Client: The target is a DUF952 domain-containing protein from Streptomyces.

Target sequence: MLFHVVPLDDWLHAPDRPYAPRALAEEGFIPCTADEELALAVADAHFRDAVGPVMALMIDERRLDARVCWEPAPRIHGRVNRSAVAGMLEVRRDADGRAVEFALWS

Starting binder: NKNIFSMFQRIKKAIERLARRKRRRGGDDDDDDDYYILKPLAIALRVLSRRAVDEEQQKFIKELLKMLAEVLQ

Here is the predicted structure of the unmutated complex.
């Protein structure tokens, strides 16, 4: 299972097409984490100013069309087919924008 | 102004496209793929429903959930 942090608005930009974040165009890959605790740390470090819900996508690499490189951290080298997303975790952020936990109410 | 209505419209459009694909195919070949596409949309609607602040937004979410249920039948 791969985890990728994204604002919900960005995930829903063109939901009937493969997911292609700016990082893919700019860096040539989509940065992921191998576990949810690291994904929460990414949200805390880089998404404090995000407007609206911030999500961690749960990506099933068995259903993913694009290639994954695991070293030094998981990276997806292509667009994410929507059918590869097994679920999403919502990042709960406090008043300062710090990522404190995943919401389990969905 | 809110991004929430824009997100609702984008979800609605995605559901409508999946419903057309299902009718066109007879519902036989790619039902598993439809489920995996619809599941994240259902989660997104639940997240947005916790942010809905008025009756209009809540009504729209209920309509979208009904549309999802119809595609899954």
């Amino acid at each position: 299972m791969l985890f990728h942090v994204v604002p919900l608005d960005d995930w829903l930009h063109a939901p009937d097409r493969p997911y292609a974040p700016r990082a893919l165009a700019e860096e040539g890959f989509i940065p992921c984490t191998a576990d949810e605790e690291l994904a929460l740390a990414v949200a805390d470090a880089h998404f404090r100013d995000a407007v609206g819900p911030v999500m961690a996508l749960m990506i099933d690499e068995r259903r993913l069309d694009a290639r994954v490189c695991w070293e030094p951290a998981p990276r997806i080298h292509g667009r994410v087919n929507r059918s590869a997303v097994a679920g999403m975790l919502e990042v709960r952020r406090d008043a300062d924008g710090r990522a404190v936990e995943f919401a389990l109410w969905s | 102004n809110k991004n929430i209505f824009s997100m609702f419209q984008r979800i609605k459009k995605a559901i409508e496209r999946l419903a057309r694909r299902k009718r066109r195919r007879g519902g036989d070949d790619d039902d598993d793929d439809d489920y995996y596409i619809l599941k994240p949309l259902a989660i997104a609607l639940r997240v947005l429903s916790r942010r809905a602040v008025d009756e209009e937004q809540q009504k729209f979410i209920k309509e979208l959930l009904k549309m999802l249920a119809e595609v899954l039948q």

Consultant: Every structure and outcome here is a computed prediction, with no laboratory measurement behind it.

Client: What does A44L/R46A do to the binder?

Consultant: It is predicted to weaken binding. In the binder's second helix, Ala44 sits against target Leu8 and Arg46 hydrogen-bonds to the target's Ser106 backbone. Leucine may crowd the first site, and alanine cannot make that bond, but no reliable pose emerges to check either idea.

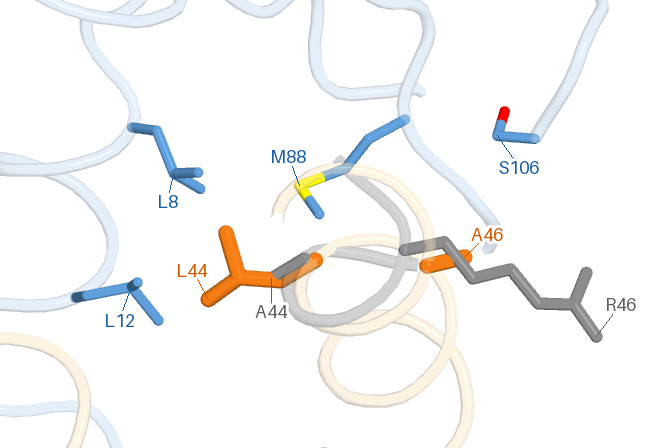
A44L/R46A is overlaid on the parent's pose near target Leu8 and Ser106, with old side chains gray, new ones orange and target residues blue. Throughout, dashed lines are the polar contacts of just the one model drawn; the discussion ignores those that don't recur across predictions.

Client: And M7R/R17F, in the first helix?

Consultant: This design is predicted to bind worse. Its placement is uncertain, but it puts charge where Met7 meets the target's hydrophobic Leu8 and Leu12, and gives up Arg17's salt bridge to target Asp16.

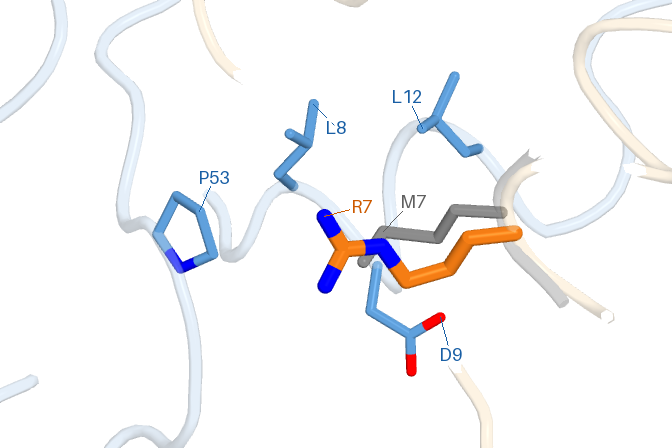
M7R is overlaid on the parent's pose beside target Leu8, Asp9 and Leu12.

Client: What about V47I/L48F?

Consultant: These swaps are expected to reduce affinity. Both original residues touch target Leu8, and Val47 also meets target Pro53, Met55 and Glu90. Larger side chains may not fit, though the modelled pose is too doubtful to tell.

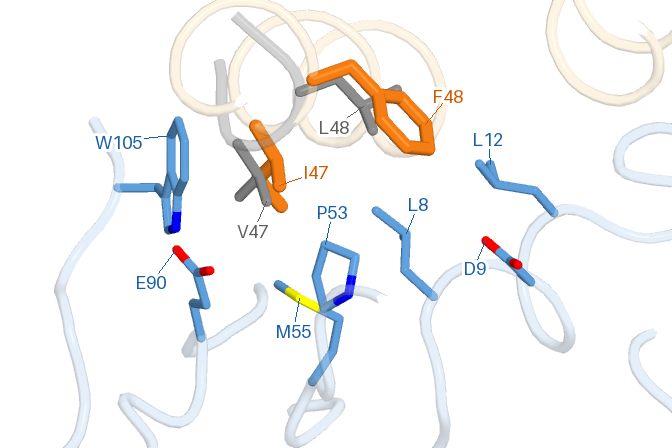
V47I/L48F is shown with target Leu8, Pro53 and Met55.

Client: How does V47R/R51K fare?

Consultant: It is predicted to be harmful, with no dependable pose. Arginine brings charge into Val47's mostly hydrophobic site, while the shorter lysine may compromise the salt bridge from loop residue Arg51 to target Glu90.

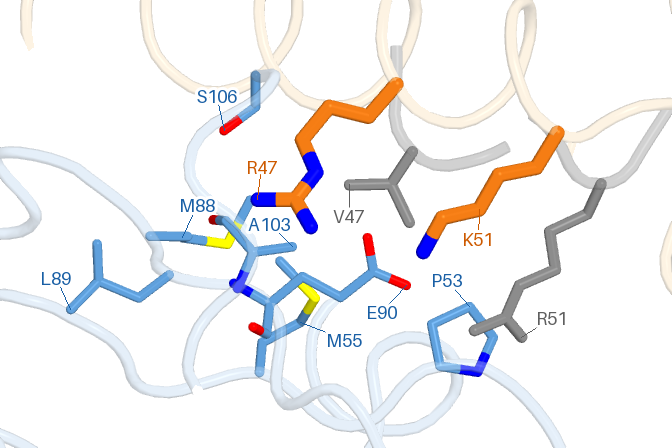
V47R/R51K is overlaid on the parent's pose near target Pro53, Met55 and Glu90.

Client: And R21M/Y36F?

Consultant: The pair is predicted to be harmless but no better, so the parent sequence stays. Phe36 keeps tyrosine's contacts with target Arg63 and Ser83, suggesting the hydroxyl is dispensable. Binder Arg21 only grazes target Asp16, and methionine finds no lasting partner.

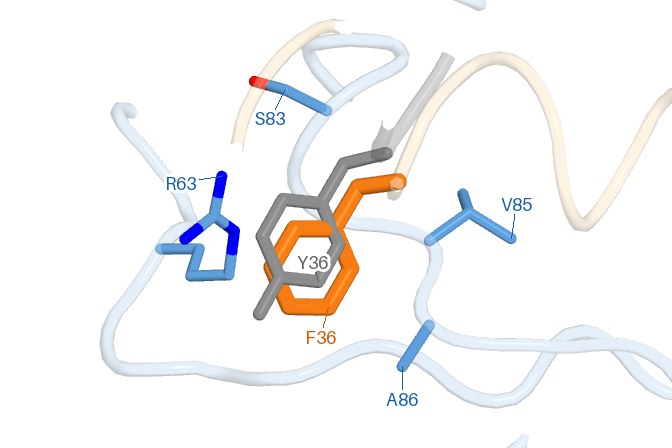
Y36F is shown with target Arg63 and Ser83.

Client: What happens with A14T/I43L?

Consultant: Binding is predicted to weaken. Binder Ala14 rests on target Pro15, and Ile43 on target Met88. Either fit could be sensitive to shape, but the design cannot be placed reliably.

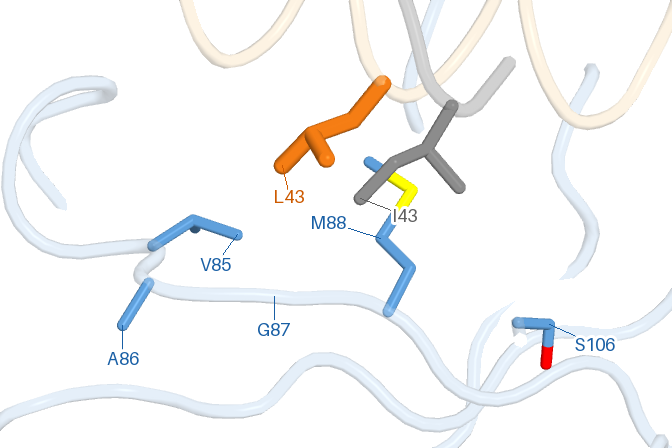
I43L appears beside target Val85 and Met88.

Client: What about R10N/R50Q?

Consultant: This design is predicted to bind far better and becomes the parent sequence. The arginines' salt bridges to target Asp9 and Glu90 go; Asn10 lies against target Leu12 and Pro15, and Gln50 against target Trp105. Binder Lys13 and Leu41 gain contacts with target Pro15 and Trp11, respectively, although binder Arg17 loses its salt bridge. Shorter, neutral side chains may let the helices settle better, but neither swap can be credited alone.

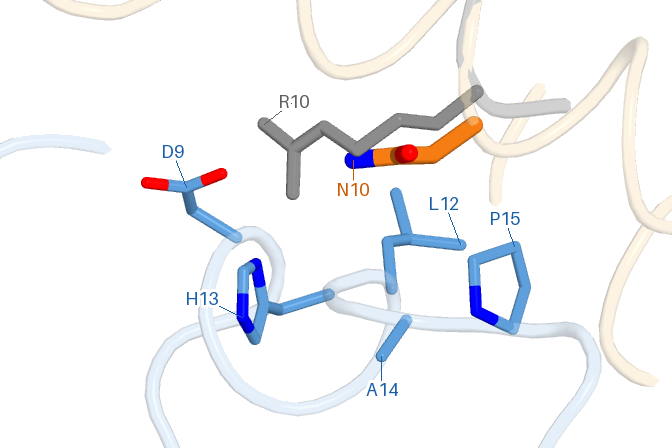
R10N is shown with target Asp9, Leu12 and Pro15.

Client: How does S6Y/N10Y compare?

Consultant: It is expected to reduce affinity sharply. Binder Ser6 only brushes target Asp9, and Tyr6 has no consistent partner. Tyr10 keeps target Pro15 but loses Leu12, while binder Met7, Lys13 and Leu41 lose contacts, perhaps because added bulk shifts the binder.

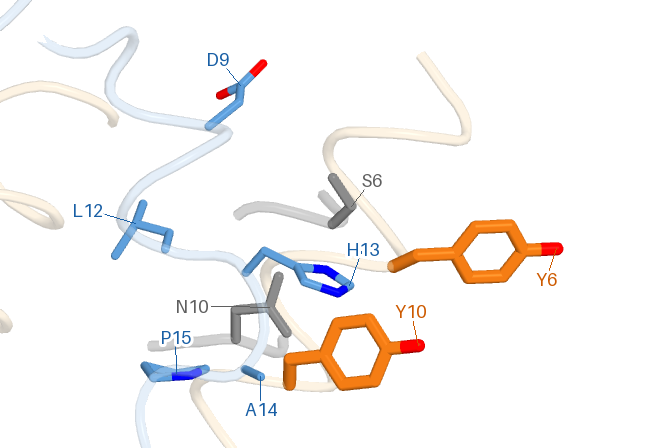
S6Y/N10Y appears with target Asp9, Leu12 and Pro15.

Client: And K13E/R46V?

Consultant: That is predicted to be very harmful, and no trustworthy pose results. Binder Lys13 lies against target Pro15 and Asp16, so glutamate could be repelled by the aspartate. Valine also lacks the reach of Arg46, which rests on target Trp105.

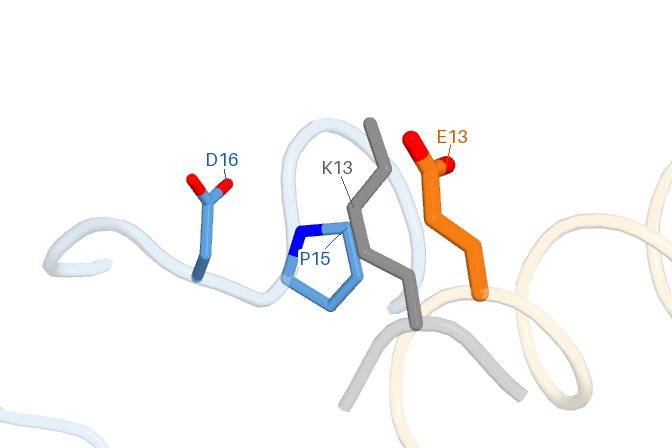
K13E is shown beside target Pro15 and Asp16.

Client: What does P40Q do alone?

Consultant: It is predicted to strengthen binding and is carried forward. Proline touches target Trp11, Val85 and Met88; glutamine keeps the latter two and hydrogen-bonds to the target's Arg82 backbone, which proline cannot do. Removing proline may also steady the second helix. Binder Arg17 regains its salt bridge, though Asn10 and Lys13 lose some packing.

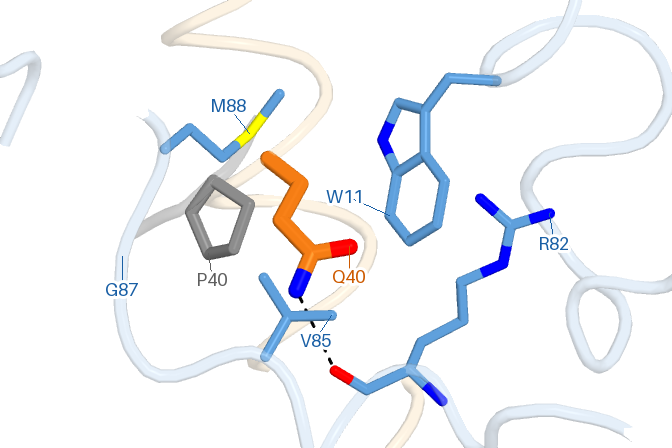
P40Q is shown with target Arg82, Val85 and Met88.

Client: What about N10Y/R46V?

Consultant: The design is predicted to bind much worse. Binder Asn10 and Arg46 hydrogen-bond to the target backbone at Leu12 and Ser106, respectively, and both bonds vanish. Tyr10 bonds to target His13 and Val46 still touches target Trp105, apparently without compensating.

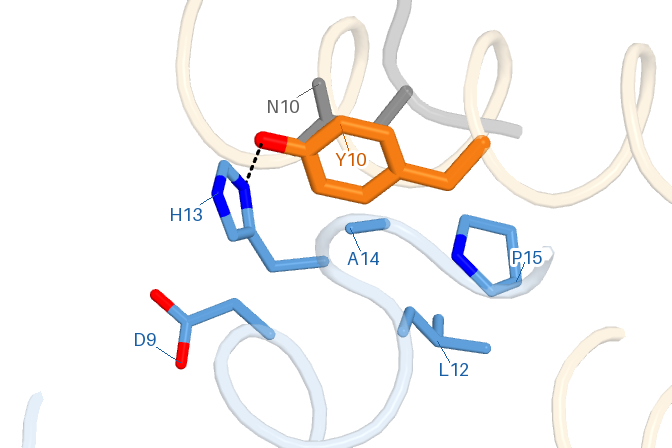
N10Y appears beside target Leu12 and His13.

Client: And Q40R?

Consultant: This swap is expected to reduce affinity greatly. Arginine trades the bond to target Arg82 for backbone bonds to target Val85, Ala86 and Ser106. Meanwhile binder Ala44 leaves target Leu8, and binder Arg17 nears the target's own Arg17. The longer side chain may force a poorer fit despite its hydrogen bonds.

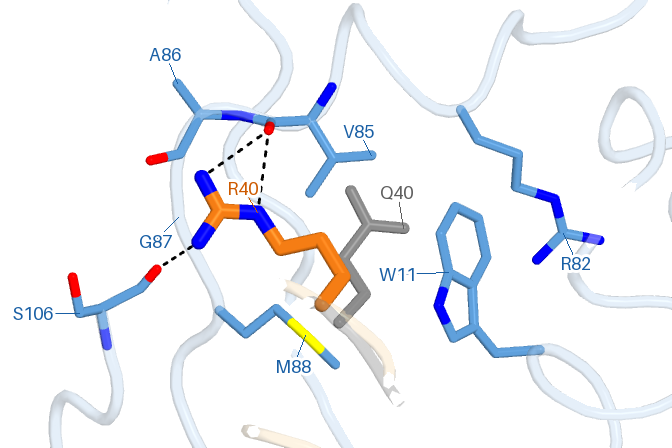
Q40R is shown with target Arg82, Val85, Ala86 and Ser106.

Client: How does N10I/I43M fare?

Consultant: It is predicted to weaken binding substantially. Ile10 touches target Leu12 and Pro15, but its side chain cannot make asparagine's hydrogen bond. Met43 keeps target Met88 and Trp105 but loses Ser106, and binder Gln40 slips off Met88. Either swap could be responsible.

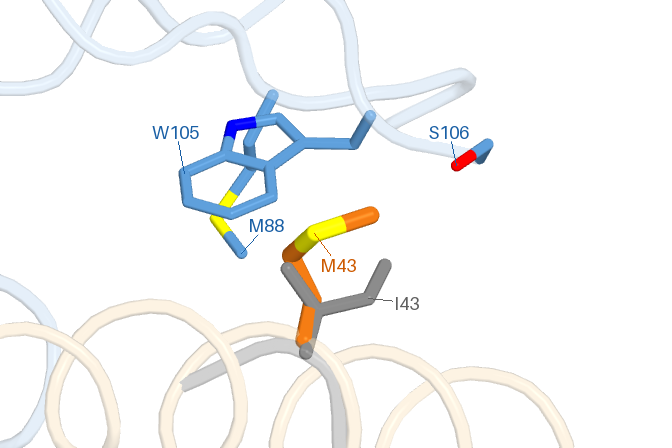
I43M appears with target Met88, Trp105 and Ser106.

Client: What happens with D33E/L48I?

Consultant: The pair is predicted to be helpful and joins the parent sequence. In the second helix, Glu33 keeps aspartate's hydrogen bonds to target Ser83, adds one to the target's Arg82 backbone and touches target Asn81. Ile48 holds target Leu8 but drops Pro53. Glutamate's extra reach is a plausible reason, though no design isolates it.

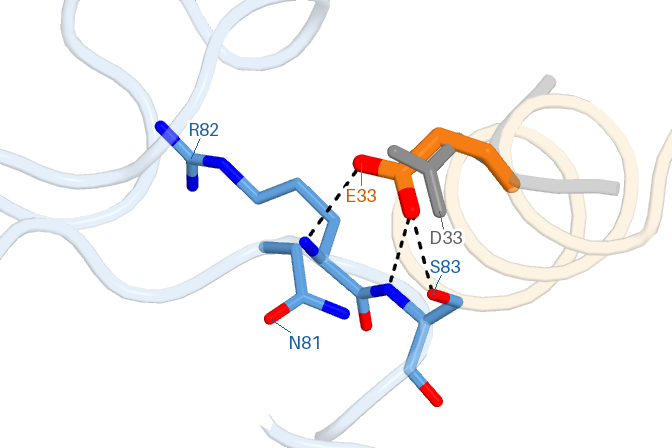
D33E is shown with target Asn81, Arg82 and Ser83.

Client: And Q40N?

Consultant: It is predicted to be strongly harmful. One carbon shorter, asparagine still touches target Met88 but bonds to the target backbone at Val85 instead of Arg82. Binder Glu33 loses its Arg82 bond too, suggesting that glutamine's length helps position this stretch of helix.

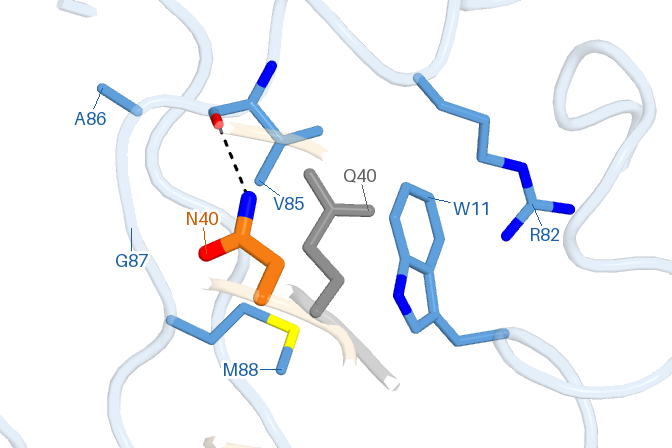
Q40N appears beside target Arg82, Val85 and Met88.

Client: What about Q40N/R46K?

Consultant: This design is predicted to bind worse than the parent sequence. Asn40 again bonds to target Val85 in place of Arg82, and Lys46 keeps target Trp105 but loses the Ser106 bond. Binder Asn10 gains contacts, but these do not clearly explain why the drop is smaller than with Q40N alone.

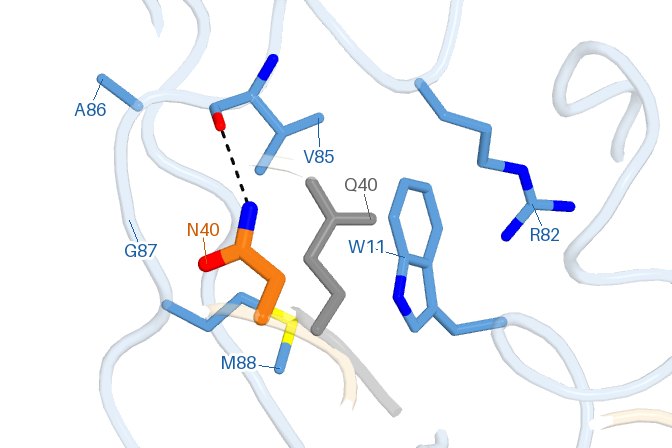
Q40N is shown among target Trp11, Arg82, Val85 and Met88.

Client: And Q40N/A44S?

Consultant: Together they are expected to reduce affinity. Asn40 touches target Met88 without bonding to the backbone. Ser44 keeps target Leu12 but loses Leu8, and its hydroxyl may suit those leucines poorly, although this design fares less badly than Q40N alone.

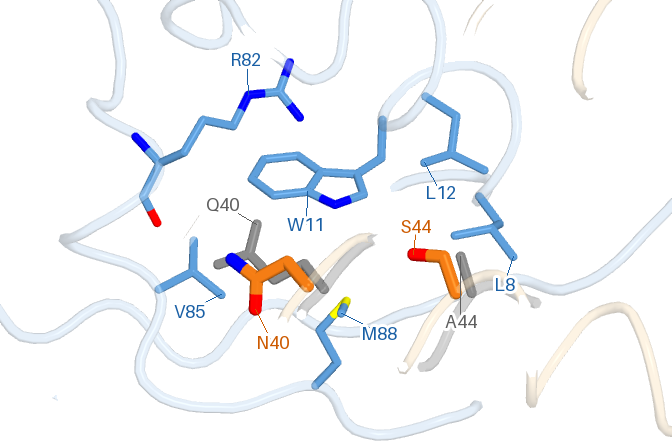
Q40N/A44S appears with target Leu8, Leu12, Arg82 and Met88.

Client: How does I37L/L41F compare?

Consultant: Binding is predicted to weaken greatly. Binder Ile37 rests against target Asp16 and Arg82, whereas leucine only skims Pro15 and Arg82. Phe41 adds target Leu12 to leucine's Pro15 contact, but binder Ala14 and Leu18 lose contacts with the target's Pro15–Asp16 loop, so the first helix may be displaced.

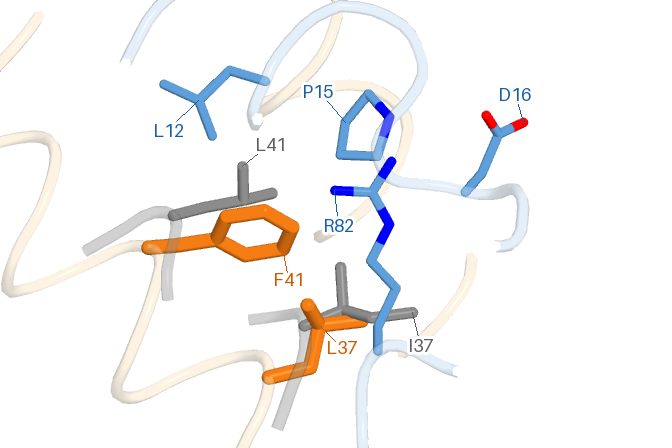
I37L/L41F is shown with target Leu12, Pro15, Asp16 and Arg82.

Client: Which design is best overall?

Consultant: The one carrying R10N/D33E/P40Q/L48I/R50Q, which is predicted to bind far better than the start and has a confidently modelled interface.

Final binder: NKNIFSMFQNIKKAIERLARRKRRRGGDDDDDEDYYILKQLAIALRVISQRAVDEEQQKFIKELLKMLAEVLQ

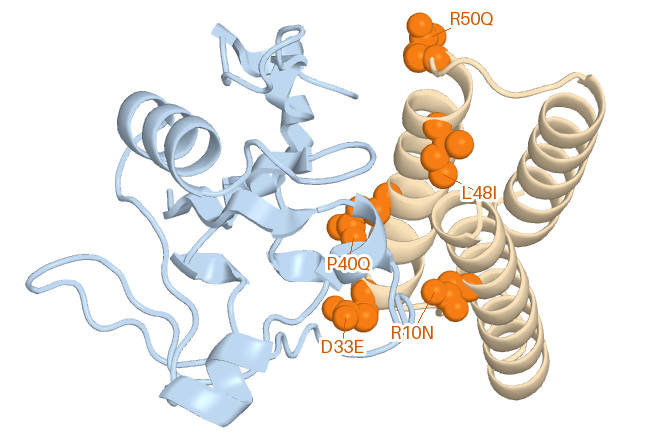
The whole complex shows the target in pale blue and the binder in pale orange, with side chains changed from the start as orange spheres.

Client: So what does this target want from a binder?

Consultant: The predictions favor closely fitting hydrophobic side chains: binder Met7, Ile11, Ala44 and Ile48 around target Leu8 and Leu12; Ala14 and Leu41 on target Pro15; Ile37 against target Arg82; Ile43 on target Met88; and Val47 among target Pro53, Met55 and Trp105.

They also favor polar side chains sized to reach the target backbone: binder Asn10 to Leu12, Glu33 to Arg82 and Ser83, Gln40 to Arg82, and Arg46 to Ser106. Gln40 has the clearest support, since single swaps put it ahead of proline, arginine and asparagine. Binder Gln50 lies on target Trp105, while Arg17 and Arg51 form salt bridges with target Asp16 and Glu90.

The predictions disfavor arginine or asparagine at binder position 40. Less certainly, because the swaps come in pairs, they argue against bulky or hydrophobic residues at 10, shorter ones at 46, reshaping Ile43, and adding charge or aromatic bulk at the hydrophobic sites.